Reading substitutions at a nanobody interface with a NUDIX domain protein

The target is the NUDIX domain-containing protein from Corynebacterium ammoniagenes, and the binder is a nanobody. Residues are numbered sequentially along each chain as shown.

Target sequence: MKHRIVLAVIVRDDRVLLGHRAPTRAWYANCWDVIGGHIELGESSERALVRECHEELGITVQRYQPVPVTLSDAEIEPSAFPVTQWEGEIRNMAPEEHDALRWFGPEDLGQLHLADPVYVDWLQGLLKHFQG

Starting nanobody, the first incumbent: DVQLVESGGGSVQAGGSLRLSCAASGRTSSINVMAWFRQAPGKEREFVVAIDLDNGRTSYADSVKGRFTISVDNAKDTVYLQMNSLKPEDTAVYYCAAQVYDPDLDALLFYWGLGTQVTVSS

Co-folded model of the target and the binder:
Amino acid sequence: MKHRIVLAVIVRDDRVLLGHRAPTRAWYANCWDVIGGHIELGESSERALVRECHEELGITVQRYQPVPVTLSDAEIEPSAFPVTQWEGEIRNMAPEEHDALRWFGPEDLGQLHLADPVYVDWLQGLLKHFQG
Amino acid sequence: DVQLVESGGGSVQAGGSLRLSCAASGRTSSINVMAWFRQAPGKEREFVVAIDLDNGRTSYADSVKGRFTISVDNAKDTVYLQMNSLKPEDTAVYYCAAQVYDPDLDALLFYWGLGTQVTVSS
């Protein structure tokens, strides 16, 4: 059975919020990643989006939509949601998962050590879409 | 920048209580979240509790819910951790952490204290 995950693509202007995975994480430590987590049994991908954003960032998402993505690991079944409107101020409420949160523009993404290299083109495309 | 100094650690018997303090100094008006972490010998540092300084929202690790309470001095840069019903598995070095927004990096970063030892005997 594939690992079901949700990806929250938090967009502000032409930047995306990424989390730096803490060096203590078992997998993909010390790289930049899209905010997200596992979808629990019996949980819809939208409920997982709301829960993960609330737990990790302290926000209540208000405007989001599903978009397609295929990750490099075929055992992962992602459900991705650009988020363009939320209530509350973003805070790092799960510092054991990410030791930093940072906003990146599209020109910065190709220089990062990302948890999945497909993210560079994918996030650049998403950021371009929300400009216009 | 931000400096954090923990105090109040010590030794206590199981079932007892301790109160930790963390005093922040420096650019404390930039702090958005205060948190406590702990690290037992040979284990990874684990999250204990965080508090959002603007709205008072808290988030507790399951292992400490109902036993630990975070509070903050409203006019000051001091956070407290009241630890009740202590268990031997609570033995660890307890670290204070403060989240600051860095506008030059457009990033939320944590500053860490040096820690204070808590030892709970059976």

Every structure and every binding change described here is the output of a computational model, not an experimental observation.

The first variant carries Leu105→Trp + Leu108→Phe, both in CDR3. In the incumbent, Leu105 lies against the target's Arg102 and its backbone hydrogen-bonds to that residue. Leu108 touches the target's Ile90, Arg91 and Leu101, and pairs backbone to backbone with Leu101. The double substitution is predicted to be harmless, with no real gain, so the incumbent stays. Trp105 keeps both contacts with Arg102, while Phe108 keeps Ile90, Leu101 and the backbone pairing but loses Arg91. Both new side chains are still large and hydrophobic, which probably explains the small effect.

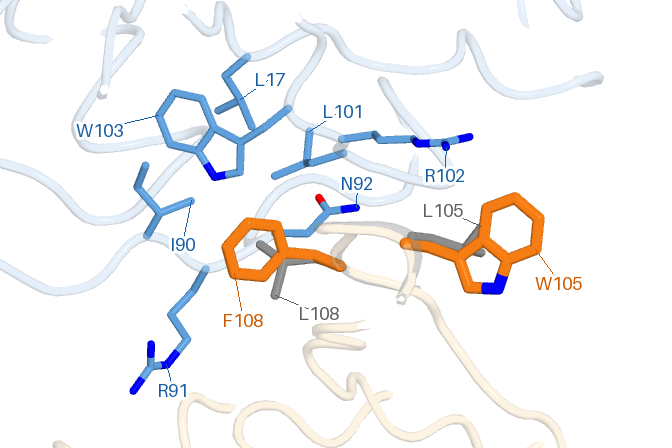
Close-up of Leu105→Trp + Leu108→Phe, with the old side chains in gray, the new ones in orange and the target's residues, including Ile90, Leu101 and Arg102, in blue. These views use one predicted model apiece and draw its polar contacts as dashes; the text follows the consensus of the predictions, so the two can differ.

Next comes Asp106→Glu + Phe110→Leu, also in CDR3. Asp106 forms salt bridges with the target's Arg12 and Arg15, and it contacts Trp103, including through a backbone-to-backbone hydrogen bond. Phe110 rests on the target's Asn92 and Pro95. Predicted binding is much weaker, and the incumbent is kept. The model gives no reliable placement for the new side chains, so their contacts cannot be read. Glutamate keeps the negative charge but is longer, and leucine lacks the aromatic ring; either difference might matter.

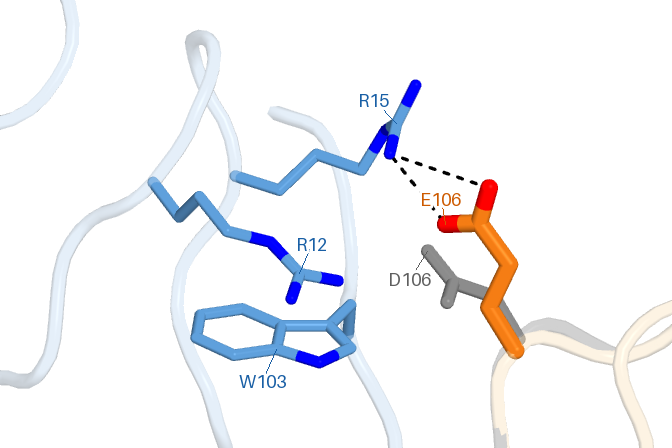
Close-up of Asp106→Glu with the target's Arg12, Arg15 and Trp103.

The following variant joins Val33→Ile in CDR1 with Arg57→Tyr in CDR2. Val33 sits against the target's Arg91 and Met93, while Arg57 touches and hydrogen-bonds to the target's His54. The pair ranks far lower than the incumbent, which remains in place. Again the model offers no trustworthy arrangement at the interface. Tyrosine lacks arginine's positive charge and isoleucine is slightly larger than valine, but the result does not separate the two effects.

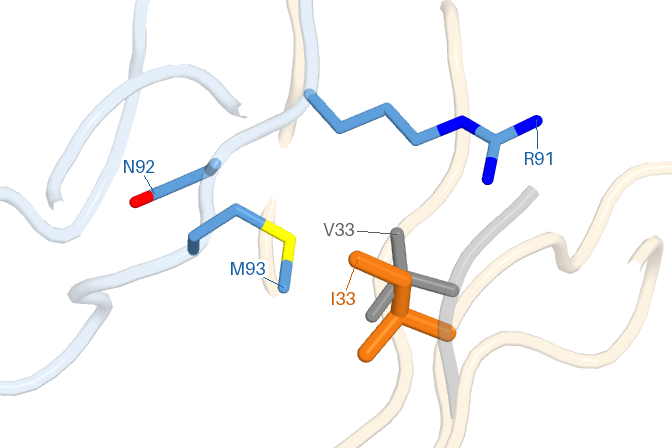
Close-up of Val33→Ile with the target's Arg91, Asn92 and Met93.

Asp106→Ile + Leu108→Ser returns to CDR3. Asp106 is the residue bridging the target's Arg12 and Arg15, and Leu108 is the one lying on Ile90, Arg91 and Leu101. This variant falls far behind in the prediction and is not carried forward. No dependable contacts are modelled for either replacement. The likely problem is a double mismatch: isoleucine has no charge to offer two arginines, and serine is small and polar where leucine met a largely hydrophobic patch.

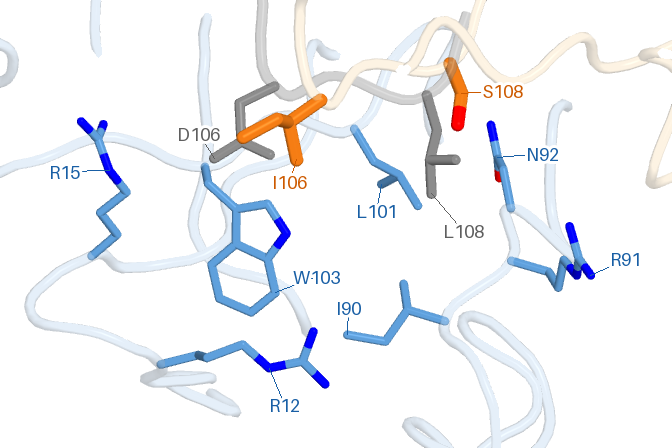
Close-up of Asp106→Ile + Leu108→Ser with the target's Arg12, Arg15, Ile90 and Leu101.

Now consider Leu105→Asp + Phe110→Leu. In the incumbent, Leu105 touches the target's Arg102 and hydrogen-bonds to it through its backbone, and Phe110 covers the target's Asn92 and Pro95. The variant is expected to hurt binding, plainly though not drastically, and the incumbent stands. Asp105 still touches Arg102, but the backbone hydrogen bond is gone and no salt bridge appears in its place. Leu110 keeps Pro95 and loses Asn92, perhaps because its side chain is smaller than phenylalanine's.

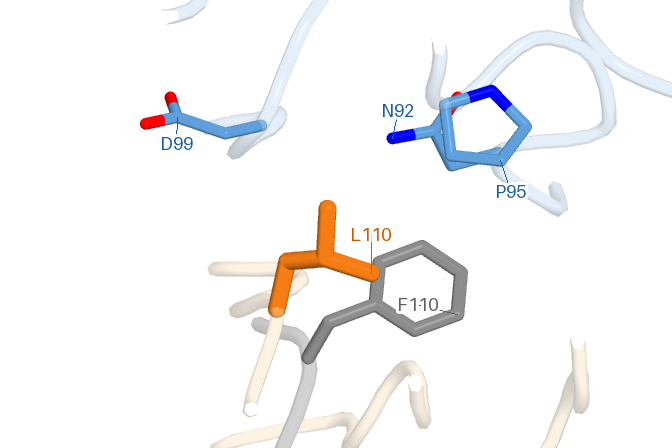
Close-up of Phe110→Leu with the target's Asn92, Pro95 and Asp99.

Asp52→Phe + Asp54→Asn alters two CDR2 residues that each form a salt bridge with the target's Arg91. Predicted binding drops steeply, leaving the incumbent unchanged. The model does not settle on a believable position for Phe52 or Asn54. The simplest inference is electrostatic: both substitutions remove a negative charge that faces a positively charged arginine.

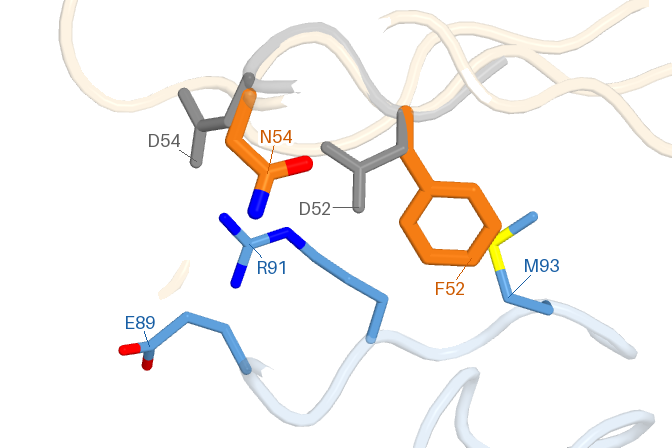
Close-up of Asp52→Phe + Asp54→Asn, laid onto the earlier design's pose, with the target's Glu89, Arg91 and Met93.

Ser30→Gly + Leu53→Thr changes one residue in CDR1 and one in CDR2. Neither has a lasting contact with the target in the incumbent. The variant ranks level with the incumbent, which is retained. Gly30 and Thr53 make no lasting contact either, so the flat result is what one would expect from positions away from the interface.

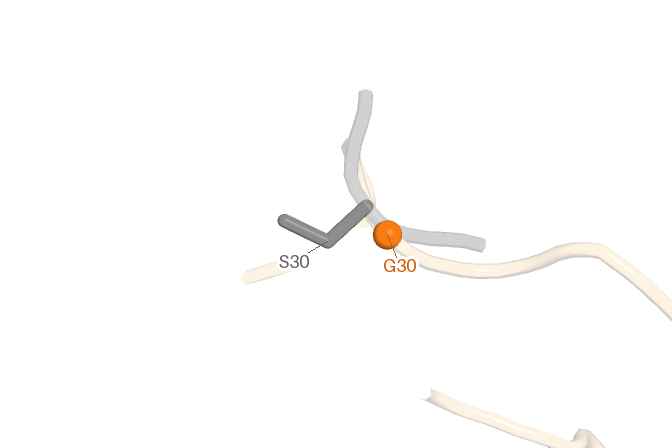
Close-up of Ser30→Gly, with no target residue close enough to be drawn.

Val33→Ile appears again, this time with Ala107→Asn in CDR3. Val33 rests on the target's Arg91 and Met93, and the small Ala107 sits against the target's Arg102. The combination is predicted to be severely harmful, and the incumbent holds its place. The interface is not modelled reliably enough to show new contacts. Asparagine is bulkier and more polar than alanine, which may be unwelcome here, but the isoleucine could equally be at fault.

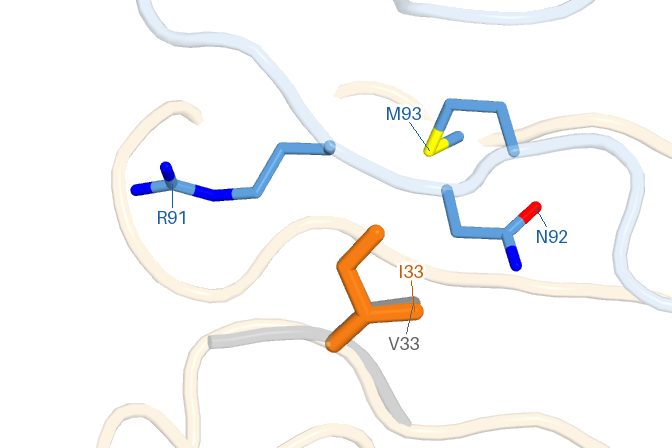
Close-up of Val33→Ile, laid onto the earlier design's pose, with the target's Arg91, Asn92 and Met93.

In Ser59→Lys + Ala107→Pro, the CDR2 residue Ser59 makes only marginal contact with the target's Met93, while Ala107 in CDR3 lies against the target's Arg102. The variant comes out far behind, so the incumbent is unchanged. Neither new residue has a position worth interpreting. Lysine is longer than serine and adds a positive charge, a possible source of trouble, though the proline may be responsible instead.

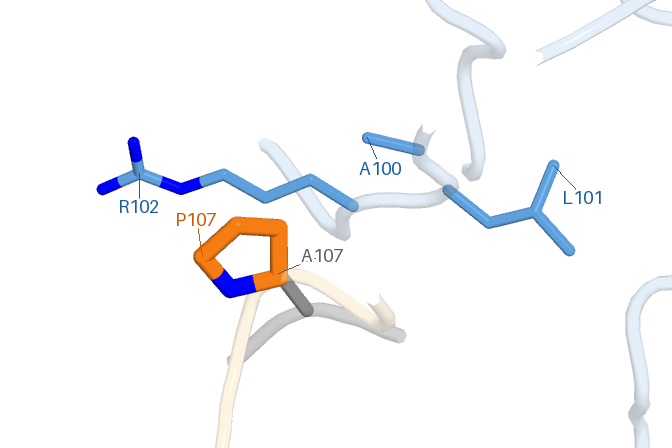
Close-up of Ala107→Pro with the target's Ala100, Leu101 and Arg102.

Asn32→Gly + Leu105→Glu pairs a CDR1 substitution with one in CDR3. Asn32 touches the target's Arg91. Leu105 meets the target's Arg102 through its side chain and a backbone hydrogen bond. Here predicted binding is stronger, and this variant becomes the new incumbent. Gly32 retains only a slight contact with Arg91, whereas Glu105 gains a salt bridge with Arg102. Opposite charges are a natural fit and may account for the gain, although the glycine's share is not isolated.

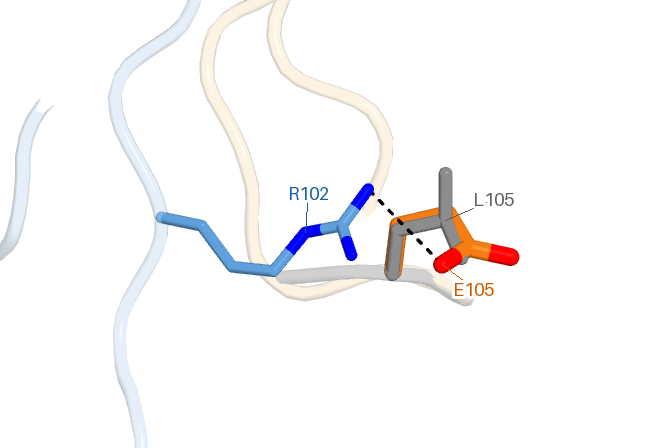
Close-up of Leu105→Glu with the target's Arg102.

Working from the new incumbent, Glu105→Asp + Leu108→Thr shortens the acid that bridges the target's Arg102 and replaces the leucine that touches the target's Ile90 and Leu101. The pair is predicted to be very harmful, and both substitutions are dropped. The new contacts are too uncertain to describe. Aspartate has the same charge but less reach, and threonine is smaller and more polar than leucine, so either could weaken its own contact.

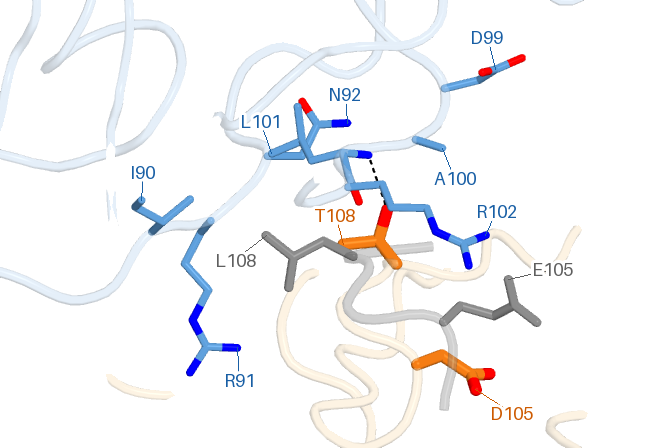
Close-up of Glu105→Asp + Leu108→Thr with the target's Ile90, Leu101 and Arg102.

Ala50→Leu + Phe110→Asn takes one residue from CDR2 and one from CDR3. Ala50 only grazes the target's Met93, and Phe110 covers the target's Asn92 and Pro95. The variant ranks much lower, and the incumbent remains. Leu50 does gain contact with Met93, and Asn110 hydrogen-bonds to Asn92, but the binder shifts on the target. Phe47 loses Pro95 and Glu96, and Asp54 loses its salt bridge with Arg91, while Trp112 picks up Pro95. The new local contacts apparently do not repay those losses; which substitution drives the shift is unclear.

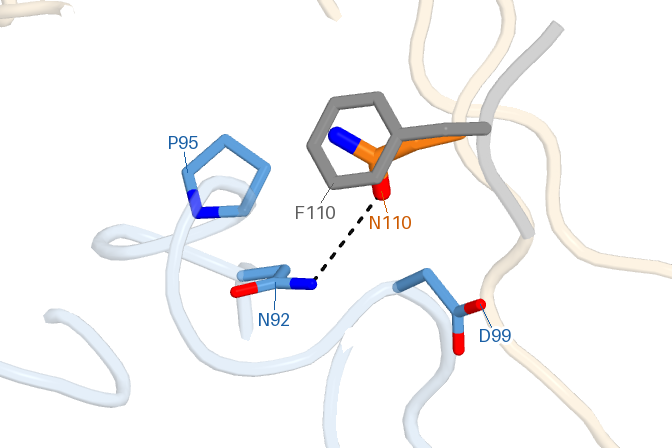
Close-up of Phe110→Asn with the target's Asn92, Pro95 and Asp99.

Asp52→Arg + Phe110→Trp tests the same CDR3 position with a larger aromatic residue. In CDR2, Asp52 forms a salt bridge with the target's Arg91 and also touches Met93. Predicted binding is far weaker, so nothing is carried forward. Trp110 still covers Asn92 and Pro95. Arg52 hydrogen-bonds to the backbone of the target's Gly58 but now sits near Arg91 with the same charge, a likely source of repulsion. Phe47 also loses its contacts with Pro95 and Glu96.

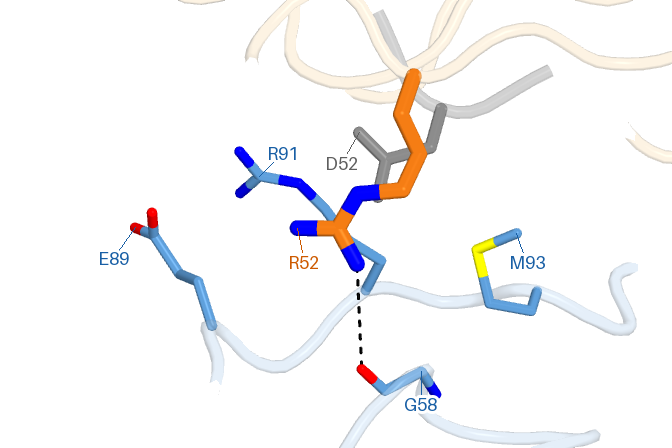
Close-up of Asp52→Arg with the target's Gly58, Glu89, Arg91 and Met93.

Ala50→Val + Leu108→Met makes two modest changes of side chain. Ala50 in CDR2 has only a faint contact with the target's Met93; Leu108 in CDR3 touches Ile90 and Leu101 and pairs with Leu101 through the backbone. The variant comes out ahead in the prediction and replaces the incumbent. Val50 now contacts both Met93 and Pro95, and Met108 preserves all of leucine's contacts. The added hydrophobic contact at position 50 is a plausible reason, though the two substitutions are not tested apart.

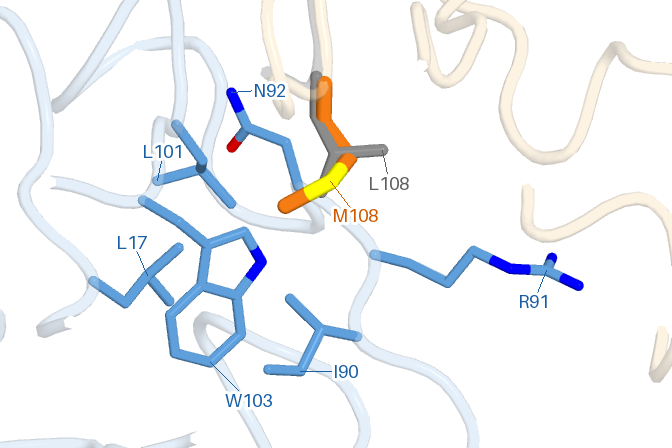
Close-up of Leu108→Met with the target's Ile90, Leu101 and Trp103.

Val50→Met + Ala107→Glu starts from that updated design. Val50 lies on the target's Met93 and Pro95, and Ala107 on the target's Arg102. The variant is expected to hurt binding badly, and the incumbent is kept. No dependable contacts are available for Met50 or Glu107. A glutamate near Arg102 might look attractive on charge alone, so the contacts leave this result unexplained.

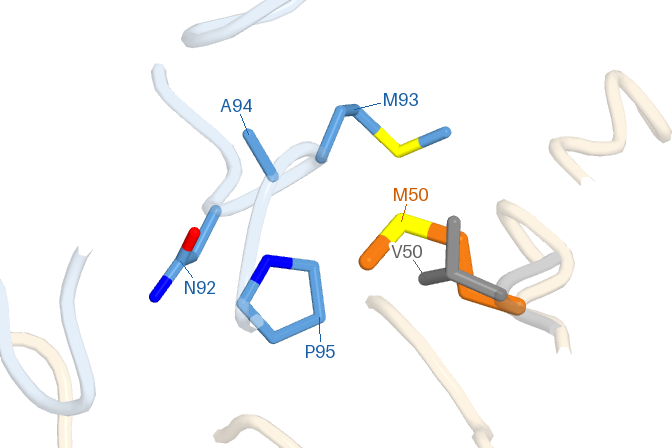
Close-up of Val50→Met, laid onto the earlier design's pose, with the target's Asn92, Met93, Ala94 and Pro95.

Glu105→Asp + Ala107→Phe alters two CDR3 residues that both meet the target's Arg102, the first by a salt bridge and the second by simple contact. The variant ranks far below the incumbent, which is unchanged. Asp105 is left with only a marginal contact to Arg102, consistent with its shorter side chain. Phe107 reaches the target's Trp32, Ala100 and Arg102, yet Gln99 of the binder loses its contact with the target's Arg91. More contact at one position does not guarantee a better interface.

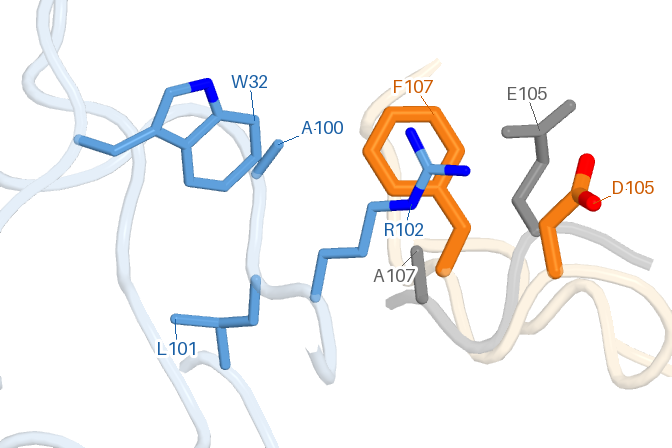
Close-up of Glu105→Asp + Ala107→Phe with the target's Trp32, Ala100, Leu101 and Arg102.

Asp54→Glu + Tyr101→Gly lengthens a CDR2 acid and removes a CDR3 side chain. Asp54 forms a salt bridge with the target's Arg91; Tyr101 has just a slight contact with the target's Arg12. The pair is predicted to be strongly harmful, and the incumbent stays. Glu54 retains the salt bridge, and Gly101 has no lasting contact. Elsewhere, Gln99 loses Arg91, Glu105 loses its salt bridge with Arg102, and Asp106 loses the one with Arg12, while Leu109 gains only Ala100. Losing those charged contacts probably matters most, but the substitution that causes it cannot be identified.

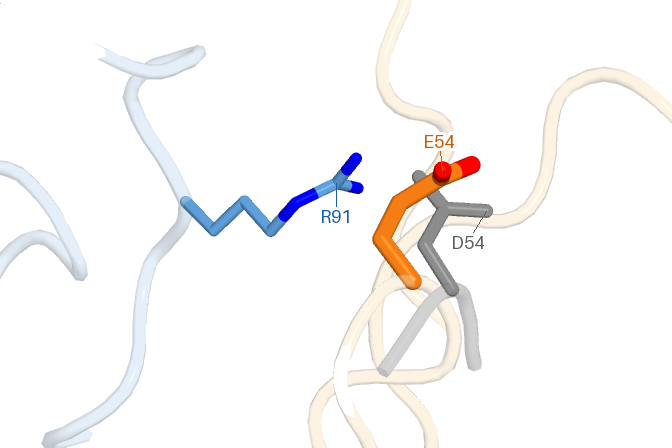
Close-up of Asp54→Glu with the target's Arg91.

The overall best is therefore the Ala50→Val + Leu108→Met variant, which also carries Asn32→Gly and Leu105→Glu from the earlier gain. It is predicted to bind better than the starting nanobody, with moderate confidence in its modelled interface.

Final design: DVQLVESGGGSVQAGGSLRLSCAASGRTSSIGVMAWFRQAPGKEREFVVVIDLDNGRTSYADSVKGRFTISVDNAKDTVYLQMNSLKPEDTAVYYCAAQVYDPDEDAMLFYWGLGTQVTVSS

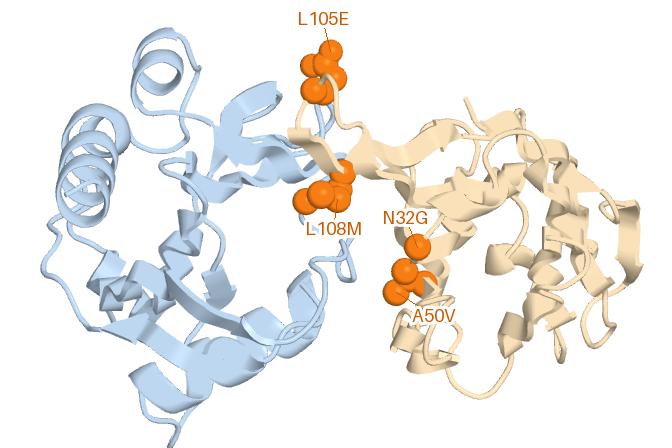
The whole final complex, with the target in pale blue, the binder in pale orange and the side chains that differ from the start shown as orange spheres.

What this target appears to want is negative charge facing its arginines. The predictions favor keeping aspartate at binder positions 52 and 54, opposite the target's Arg91, and at 106, opposite Arg12 and Arg15. Variants that alter these residues all fare much worse, even when glutamate preserves the charge at 54 or 106, though each also carries a second substitution. At 105, glutamate suits the target's Arg102; tryptophan in place of the original leucine is neutral, and aspartate appears only in variants that lose ground.

The hydrophobic contacts need side chains of the right size. Position 108 favors a sizeable hydrophobic residue against Ile90 and Leu101: leucine, methionine and phenylalanine are all tolerated, while serine and threonine occur only in strongly weakened variants. Phenylalanine at 110, over Asn92 and Pro95, is best left alone, since leucine, asparagine and tryptophan all appear in losing pairs. Valine at 50 looks favorable beside Met93 and Pro95, whereas the variants with leucine or methionine there do poorly.

Some positions call for restraint. The predictions favor small alanine at 107, where asparagine, proline, glutamate and phenylalanine all accompany large losses. Keeping valine at 33 and arginine at 57, near His54, is also the safer choice. Glycine at 32 is compatible with the best design, but its own benefit is unknown. Above all, avoid placing positive charge beside Arg91, and do not judge a substitution only by the contact it adds: several variants gain one locally while losing others elsewhere. Because nearly every lesson comes from paired substitutions, testing them singly would be the clearest next step.